The target is the bacterial ribonuclease VapC.

Target sequence: MSGEFIDTNVFIYLFDETDEHKRNIAEQLIRSALETRSACISHQVVQETLNVVTRKLPFPMSAENAQRFLEQILAPLWRVMPSLALYRRGLDLQSRYGFSFYDALIVAAALESGCTRLYTEDLQHGQQIDGLVIENPFLTED

Starting binder sequence: LSPVMIALLNKGESLARAAREEAEGSPLEGKYDALIASFERRAADIKARFEATSDPAEKKRLEEYLRFAVRFLELLLLLLSAQNQ

A model of the two together, with the target as the first chain:
């Protein structure tokens, strides 16, 4: 029934000092994901998130803090590993929908994990792909 | 110490104290303890560097660094507590 796949940009907004609104949305979404245990991420989300928080924030995480973030927050959500089937599906989606390669892999991972929603800012809100609904949680009426 | 540094250090200490009380007896107690210890080491380092410099620009940078460290602590404690339910 319910399963939510969370894209990298949602995690990055946790650390965005300049956009309190999106930060609060991301915080609530990830809190709910951890509380209900209904959401998942892939190796790609893990590695992209870690690269940003160690290299691209105004005050990058120390190695110690990045490891704690990985172990305590990302790892409990981590369900999808690399596989040949994942990349075959990604290439198929890239061909059928014209996604960038890395976006296609995120969608493929969401489908692979059996999720019905993909939370991301980077794709078309409301688009449906094989039973997956893409949702931009930052498009709020308020 | 500046008023900003005092306020941030006090906030960090308050967060750590509340977290220790919440974590007592919890299966996640070790994770809380590790997170708090990491923050306390970082805060102590920032405080020492603040006291050691007379450069106003460096003092301001250290205030912002501590602000980020306190927010990071607050965020991780919040997300960790969500897993305890």
């Amino acid at each position: 029934m319910s399963g939510e796949f969370i894209d990298t940009n949602v995690f990055i907004y946790l650390f965005d000092e300049t956009d309190e609104h999106k930060r609060n949305i991301a915080e609530q979404l990830i809190r709910s994901a951890l509380e209900t245990r209904s959401a998942c991420i892939s190796h790609q989300v893990v590695q992209e998130t870690l690269n940003v928080v160690t290299r691209k924030l105004p005050f990058p995480m120390s190695a110690e803090n990045a490891q704690r973030f990985l172990e305590q927050i990302l790892a409990p959500l981590w369900r999808v590993m690399p596989s040949l089937a994942l990349y075959r599906r990604g290439l198929d989606l890239q061909s059928r929908y014209g996604f960038s390669f890395y976006d296609a892999l995120i969608v493929a991972a969401a489908l692979e994990s059996g999720c019905t929603r993909l939370y991301t800012e980077d794709l078309q809100h409301g688009q449906q792909i094989d039973g997956l609904v893409i949702e931009n949680p930052f498009l709020t009426e308020d | 110490l500046s008023p900003v540094m005092i306020a941030l250090l006090n906030k960090g200490e308050s967060l750590a104290r509340a977290a220790r009380e919440e974590a007592e007896g919890s299966p996640l107690e070790g994770k809380y303890d590790a997170l708090i210890a990491s923050f306390e080491r970082r805060a102590a380092d920032i405080k020492a560097r603040f006291e050691a410099t007379s450069d106003p620009a460096e003092k301001k940078r250290l205030e912002e660094y501590l602000r980020f460290a306190v927010r990071f602590l607050e965020l991780l404690l919040l997300l960790l507590s969500a897993q305890n339910q």

Nothing here is measured; every structure and outcome is a computed prediction.

Q: Does E64R leave the binder's predicted affinity intact?

A: No, predicted affinity actually increases. On the binder's third helix, Glu64 rests against target Phe59. Arg64 keeps that contact and adds a salt bridge to target Glu17, so a positive charge probably suits this acidic neighbor better. This candidate becomes the current lead.

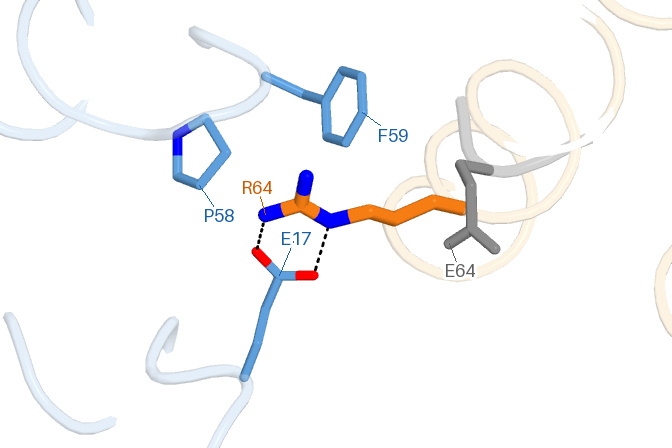
E64R beside target Glu17, Pro58 and Phe59, with the old side chain gray, the new one orange and target residues blue. These views use one predicted model apiece and draw its polar contacts as dashes; the discussion ignores those that don't recur across predictions.

Q: If we swap in S38K/R61I/L79V, does the modelled binder hold onto the target any differently?

A: Yes, its predicted hold is far weaker. In the current lead, binder Ser38 hydrogen-bonds to target Asn65, binder Arg61 touches target Phe59, and binder Leu79 nestles among target Ile30, Arg31, Leu34 and Ile73. The candidate cannot be placed reliably on the target, and no single mutation can be blamed.

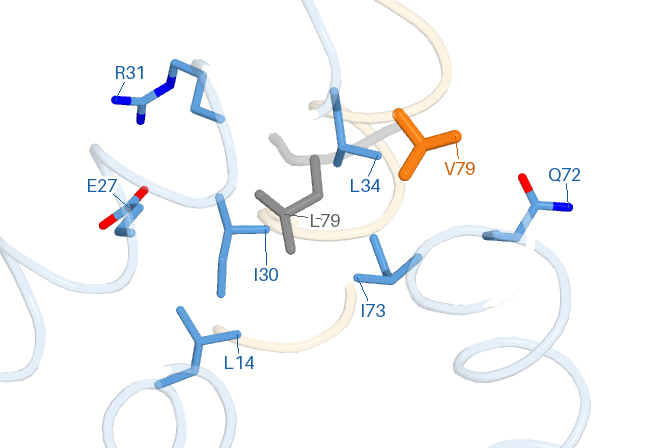
L79V with target Leu14, Glu27, Ile30, Arg31, Leu34, Gln72 and Ile73.

Q: Does R41K/L79I/Q85H compromise predicted binding relative to the current lead?

A: Yes, severely, and no dependable bound arrangement emerges. The mutations alter binder Arg41, which forms a salt bridge with target Glu64, binder Gln85, which touches target Glu35, and again binder Leu79. Isoleucine, like valine, branches near the backbone and may fit this helical site poorly, though neither is tested alone.

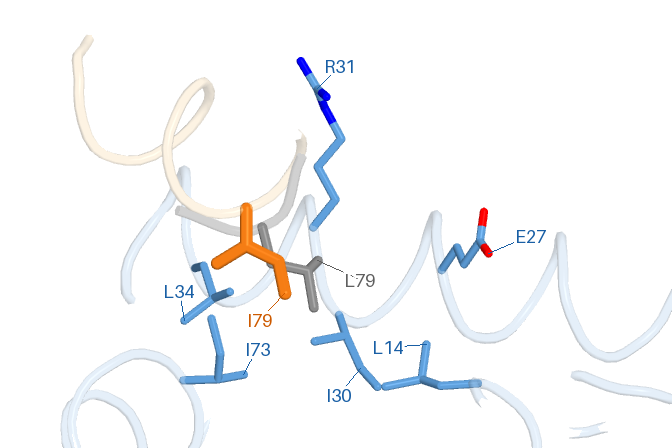
L79I laid onto the earlier design's pose, with target Leu14, Glu27, Ile30, Arg31, Leu34 and Ile73.

Q: Does L76P leave the computed affinity intact?

A: No, computed affinity drops sharply. Binder Leu76 lies against target Phe69, whereas the proline candidate finds no convincing position on the target. Proline cannot donate a backbone hydrogen bond, so it probably distorts the third helix as well as removing a hydrophobic contact.

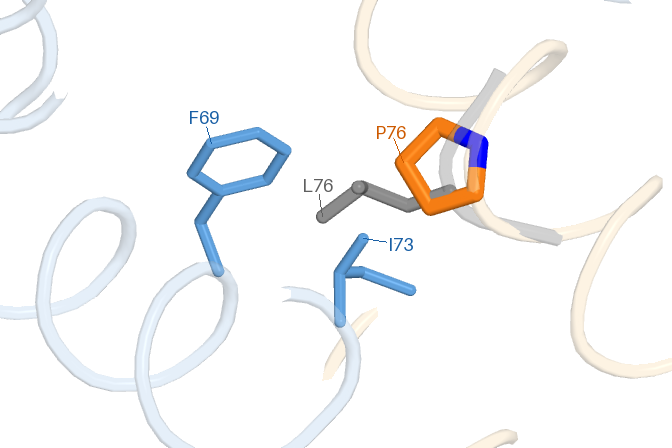
L76P laid onto the earlier design's pose, with target Phe69 and Ile73.

Q: With Y65E swapped in, is the binder expected to hold on any differently?

A: Yes, it is expected to hold on better. Tyr65 and its replacement Glu65, on the binder's third helix, both lean on target Phe59, so the contacts do not explain the gain. Y65E joins E64R in the current lead.

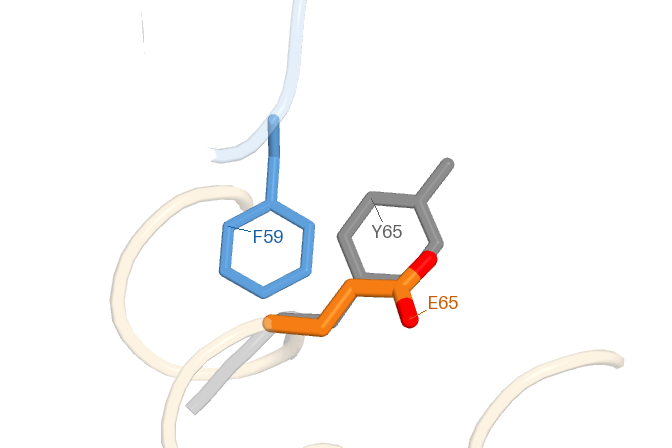
Y65E beside target Phe59.

Q: Does K31L/S38A/R42K compromise modelled binding?

A: Yes, greatly. All three mutations sit on the second helix. Binder Leu31 meets target Gln72 more fully than lysine does, but binder Ala38 loses the hydrogen bond to target Asn65, and binder Lys42 loses a faint touch on target Phe59. Elsewhere, binder Leu76 leaves target Phe69, and binder Gln83 leaves target Arg37 and Pro76. These losses seem to outweigh the added packing.

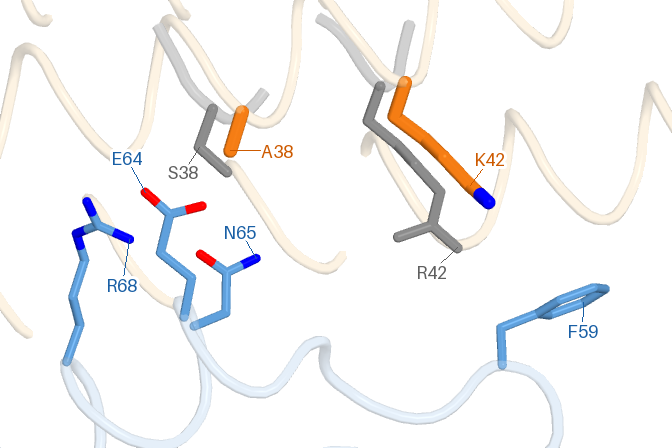
S38A/R42K with target Phe59, Glu64, Asn65 and Arg68.

Q: Does F72Q/L78M/L79A leave predicted affinity where it is?

A: No, predicted affinity rises greatly. On the third helix, binder Phe72 presses against target Phe15, Met61 and Asn65; glutamine keeps the Met61 contact and hydrogen-bonds to Asn65. Binder Met78 reaches target Glu27 as well as the Arg31 that leucine touches. The smaller binder Ala79 gives up target Ile30, Arg31 and Leu34 and sits against target Gln72 and Ile73.

Meanwhile, binder Ser38 switches its hydrogen bond from target Asn65 to target Glu64, which loses its salt bridge to binder Arg41. Less bulk and a new polar partner may let the helix settle better, but the credit belongs to the set. All three mutations enter the current lead.

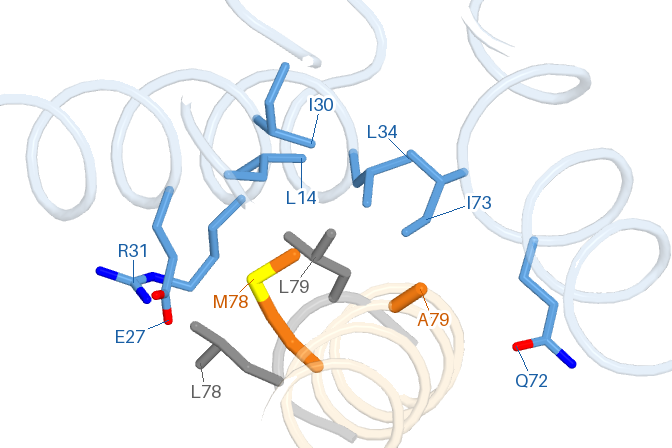
L78M/L79A with target Leu14, Glu27, Ile30, Arg31, Leu34, Gln72 and Ile73.

Q: If we swap in A82S, does the predicted hold change?

A: Not really; it is about the same. Alanine and serine at binder position 82 both touch target Leu34, so either small side chain seems to fit. A backbone hydrogen bond from binder Ala34 to target Arg68 disappears without evident cost. The current lead keeps alanine.

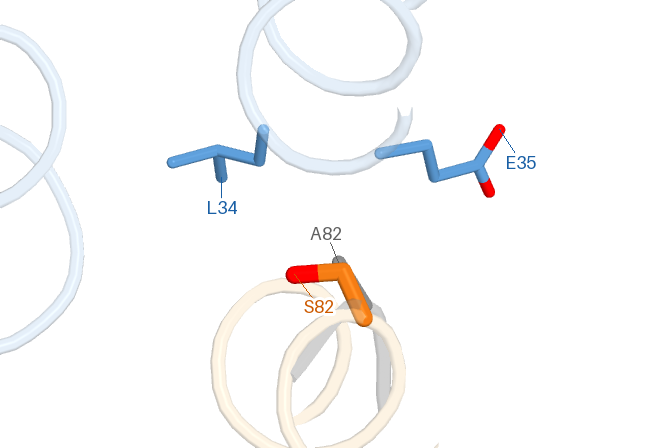
A82S with target Leu34 and Glu35.

Q: Does F68N/L75F/L76A compromise computed binding relative to the current lead?

A: Yes, badly. Binder Phe68 normally covers target Glu17, Pro58 and Phe59, binder Leu75 meets target Leu14 and Phe15, and binder Leu76 meets target Asn65, Arg68 and Phe69. The candidate sits differently, with none of the new residues in lasting contact. Reshaping so much of the hydrophobic face probably spoils the fit.

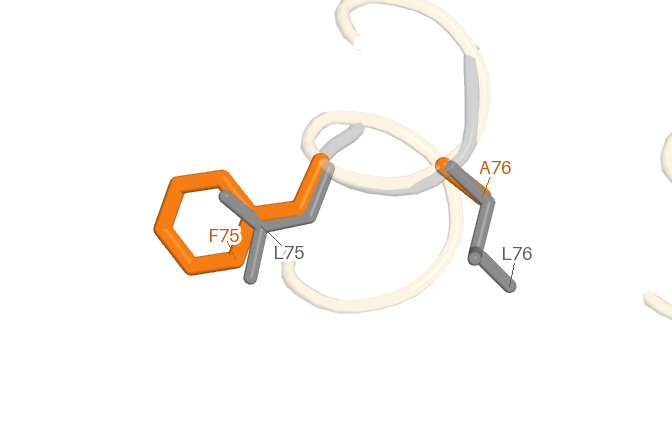
L75F/L76A with the old binder laid onto the new pose and no target residue close enough to draw.

Q: Does L35V leave the expected affinity intact?

A: Yes, expected affinity is essentially intact. Leu35, on the binder's second helix, lies along target Arg68, while the shorter valine only grazes target Arg68 and Gln72. Hydrogen bonds from binder Ala34 and Ser38 also vanish, suggesting some slack in this region. The mutation is not carried forward.

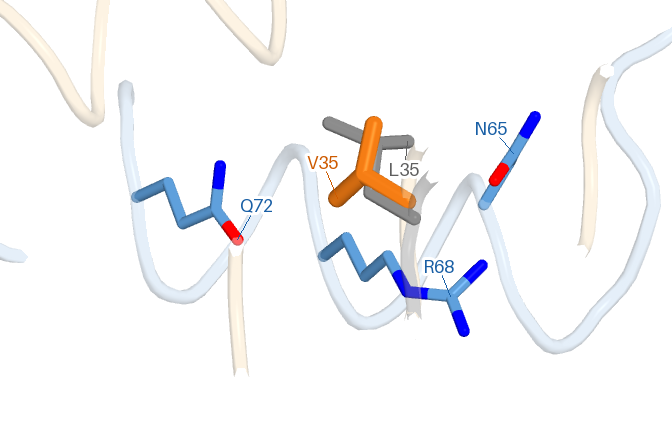
L35V with target Asn65, Arg68 and Gln72.

Q: With F68Y in place, does the modelled binder hold on any differently?

A: Not really; the predicted hold is much as before. Binder Tyr68 preserves the ring's contacts with target Glu17, Pro58 and Phe59, reaches target Leu57 and hydrogen-bonds to Glu17. That bond may merely repay the cost of taking the hydroxyl out of water. The current lead retains Phe68.

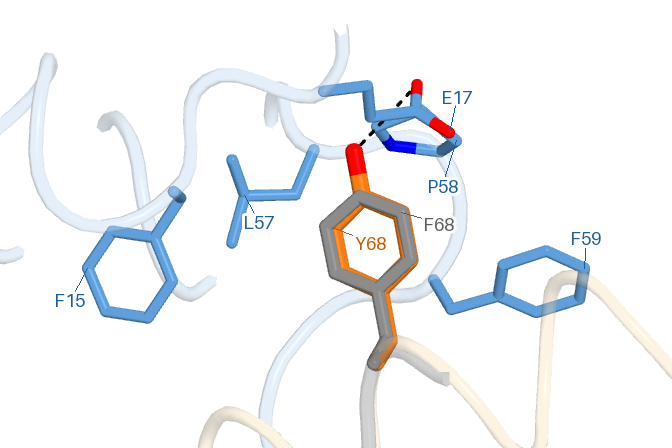
F68Y with target Phe15, Glu17, Leu57, Pro58 and Phe59.

Q: Does L35E compromise predicted binding?

A: Yes, it does. Binder Glu35 keeps leucine's contact with target Arg68 and adds a salt bridge to it, while binder Gln83 gains hydrogen bonds to target Gln72. However, binder Ser38, Leu76 and Met78 lose target Glu64, Asn65 and Glu27, respectively. L35V tolerates some of the same losses, so the cause is unclear, but a new salt bridge evidently guarantees no gain.

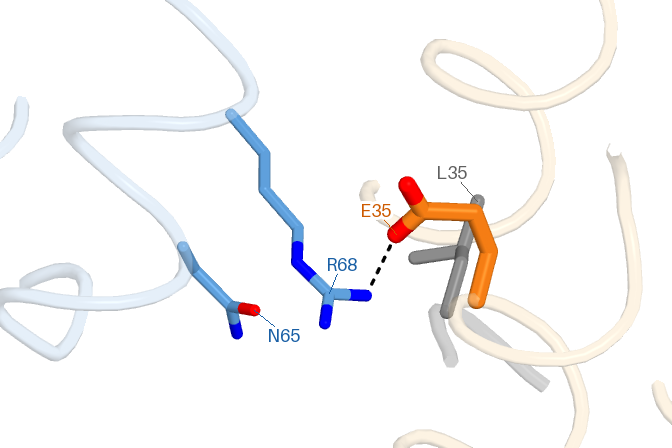
L35E with target Asn65 and Arg68.

Q: Does R20A leave the modelled affinity intact?

A: Yes, modelled affinity is about the same. Position 20 is on the binder's first helix, where neither arginine nor alanine consistently reaches the target. A new backbone hydrogen bond from binder Leu76 to target Gln72 brings no clear benefit, and the current lead stands.

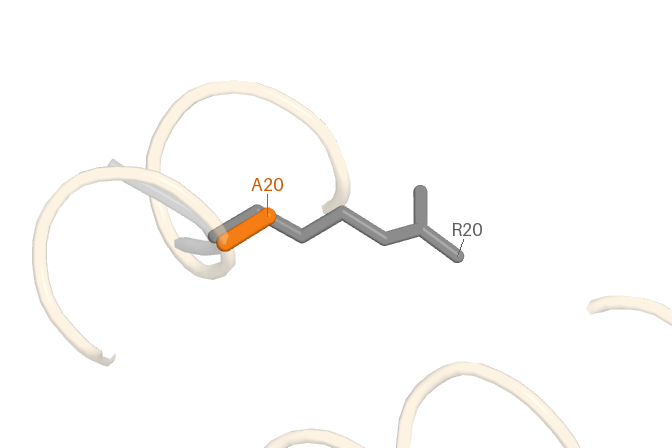
R20A, with no target residue close enough to draw.

Q: If we swap in M78D, is the binder predicted to hold on any differently?

A: Yes, it is predicted to lose much of its hold. Binder Met78 stretches along target Glu27 and Arg31, but aspartate finds no stable partner and the binder shifts position. A short, negative side chain probably cannot replace that packing and may be repelled by target Glu27.

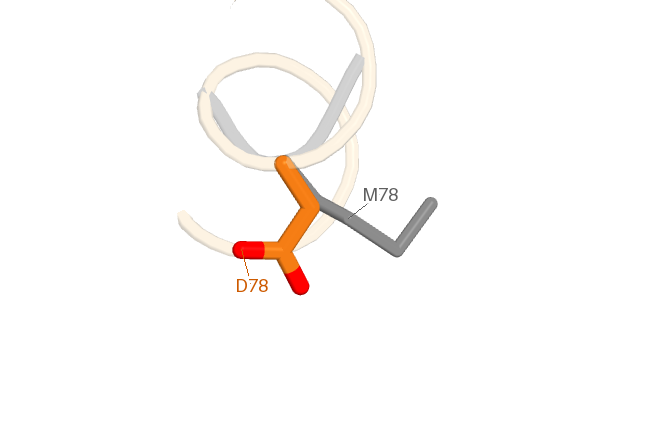
M78D with the old binder laid onto the new pose and no target residue near enough to show.

Q: Does K31Q/F68M/Q72N compromise expected binding relative to the current lead?

A: Yes, binding is expected to weaken. Binder position 31 still just brushes target Gln72, while binder Met68 loses target Pro58. Binder Asn72, a carbon shorter than glutamine, loses the hydrogen bond to target Asn65 and only skims target Phe15 and Met61. Binder Arg71 also lets go of target Leu14, Arg23 and Glu27. Reduced reach is a plausible cause, though the mutations are not separated.

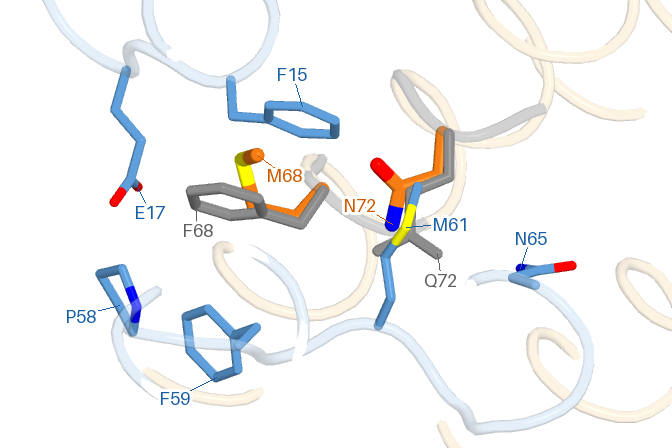
F68M/Q72N with target Phe15, Glu17, Pro58, Phe59, Met61 and Asn65.

Q: Does R64N/A82K/Q85H leave predicted affinity intact?

A: No, predicted affinity falls steeply. The binder moves, losing its Arg64 salt bridge to target Glu17, its Ala82 contact with target Leu34 and its slight Gln85 touch on target Glu35. None of the replacements engages steadily. Removing arginine plausibly matters, given the E64R result, but lysine may also crowd position 82.

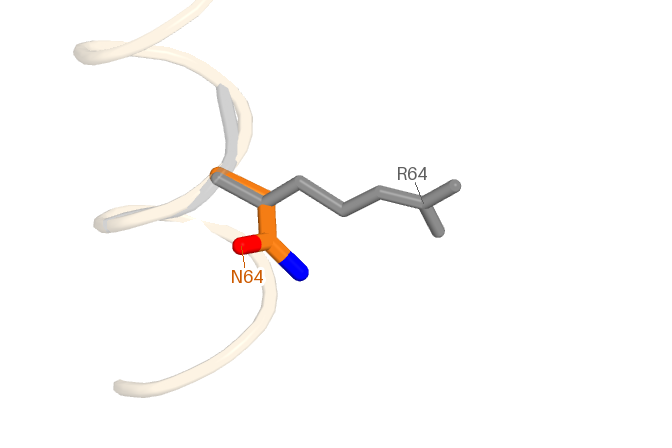
R64N with the old binder laid onto the new pose and no target residue within drawing distance.

Q: If we swap in L75V, does the computed hold change?

A: Not appreciably. Binder Val75 keeps leucine's contacts with target Leu14 and Phe15 and adds target Phe69, while binder Ser38 and Met78 lose target Glu64 and Glu27, respectively. This hydrophobic patch appears to accept either aliphatic side chain. The current lead keeps Leu75.

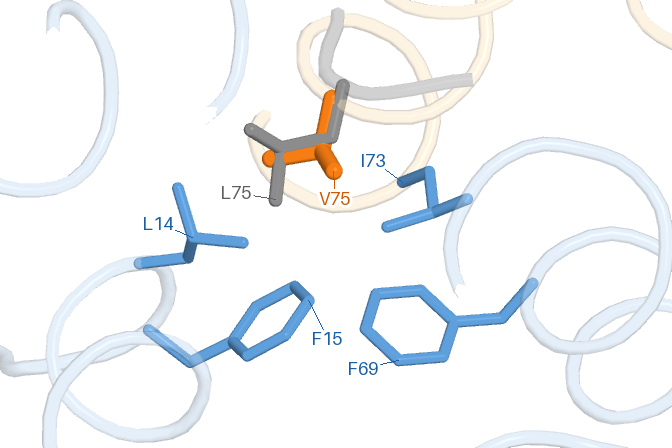
L75V with target Leu14, Phe15, Phe69 and Ile73.

Q: Does A79T compromise modelled binding?

A: Yes, modelled binding is weaker. Binder Thr79 gains a hydrogen bond to target Gln72 but loses alanine's contact with target Ile73, and binder Ala82 parts from target Leu34. Threonine branches near the backbone, as valine and isoleucine do, supporting the inference that this shape fits poorly here.

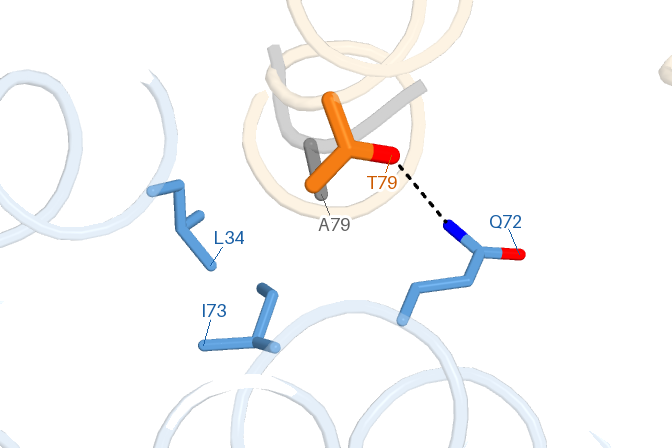
A79T with target Leu34, Gln72 and Ile73.

The best design overall carries E64R/Y65E/F72Q/L78M/L79A. Its interface is modelled with confidence, and it is predicted to bind far better than the starting binder.

Final sequence: LSPVMIALLNKGESLARAAREEAEGSPLEGKYDALIASFERRAADIKARFEATSDPAEKKRLERELRFAVRQLELLLMALSAQNQ

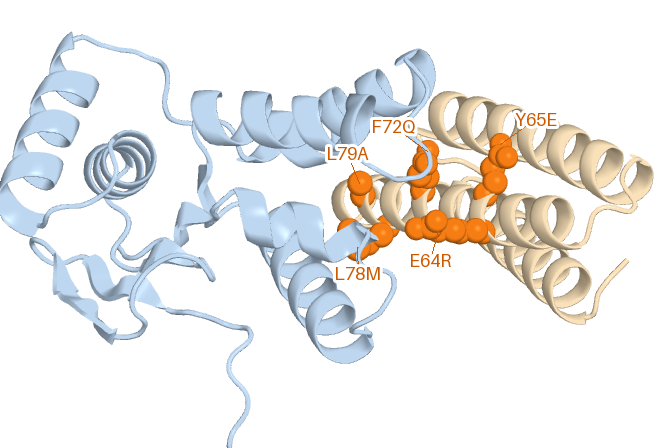
The whole final complex, with the target pale blue, the binder pale orange and side chains that differ from the start as orange spheres.

The predictions favor a binder that meets VapC mainly through its third helix. Facing the target loops that hold Glu17 and Phe59, they favor arginine at binder position 64, glutamate over tyrosine at 65, and an aromatic ring at 68. Along the target's helices, they favor leucine or valine at binder position 75, leucine at 76 and a small residue at 82. Binder Gln72, Met78 and Ala79 are favored as a group, supplying a hydrogen bond, flexible packing and little bulk. On the second helix, Ser38 and leucine or valine at 35 lend support.

The predictions disfavor proline at binder position 76, aspartate at 78, glutamate at 35 and threonine at 79. Valine and isoleucine at 79 are also suspect, though tested only alongside other mutations. Overall, they favor preserving the fit of the whole helical face, since an added hydrogen bond or salt bridge does not reliably help.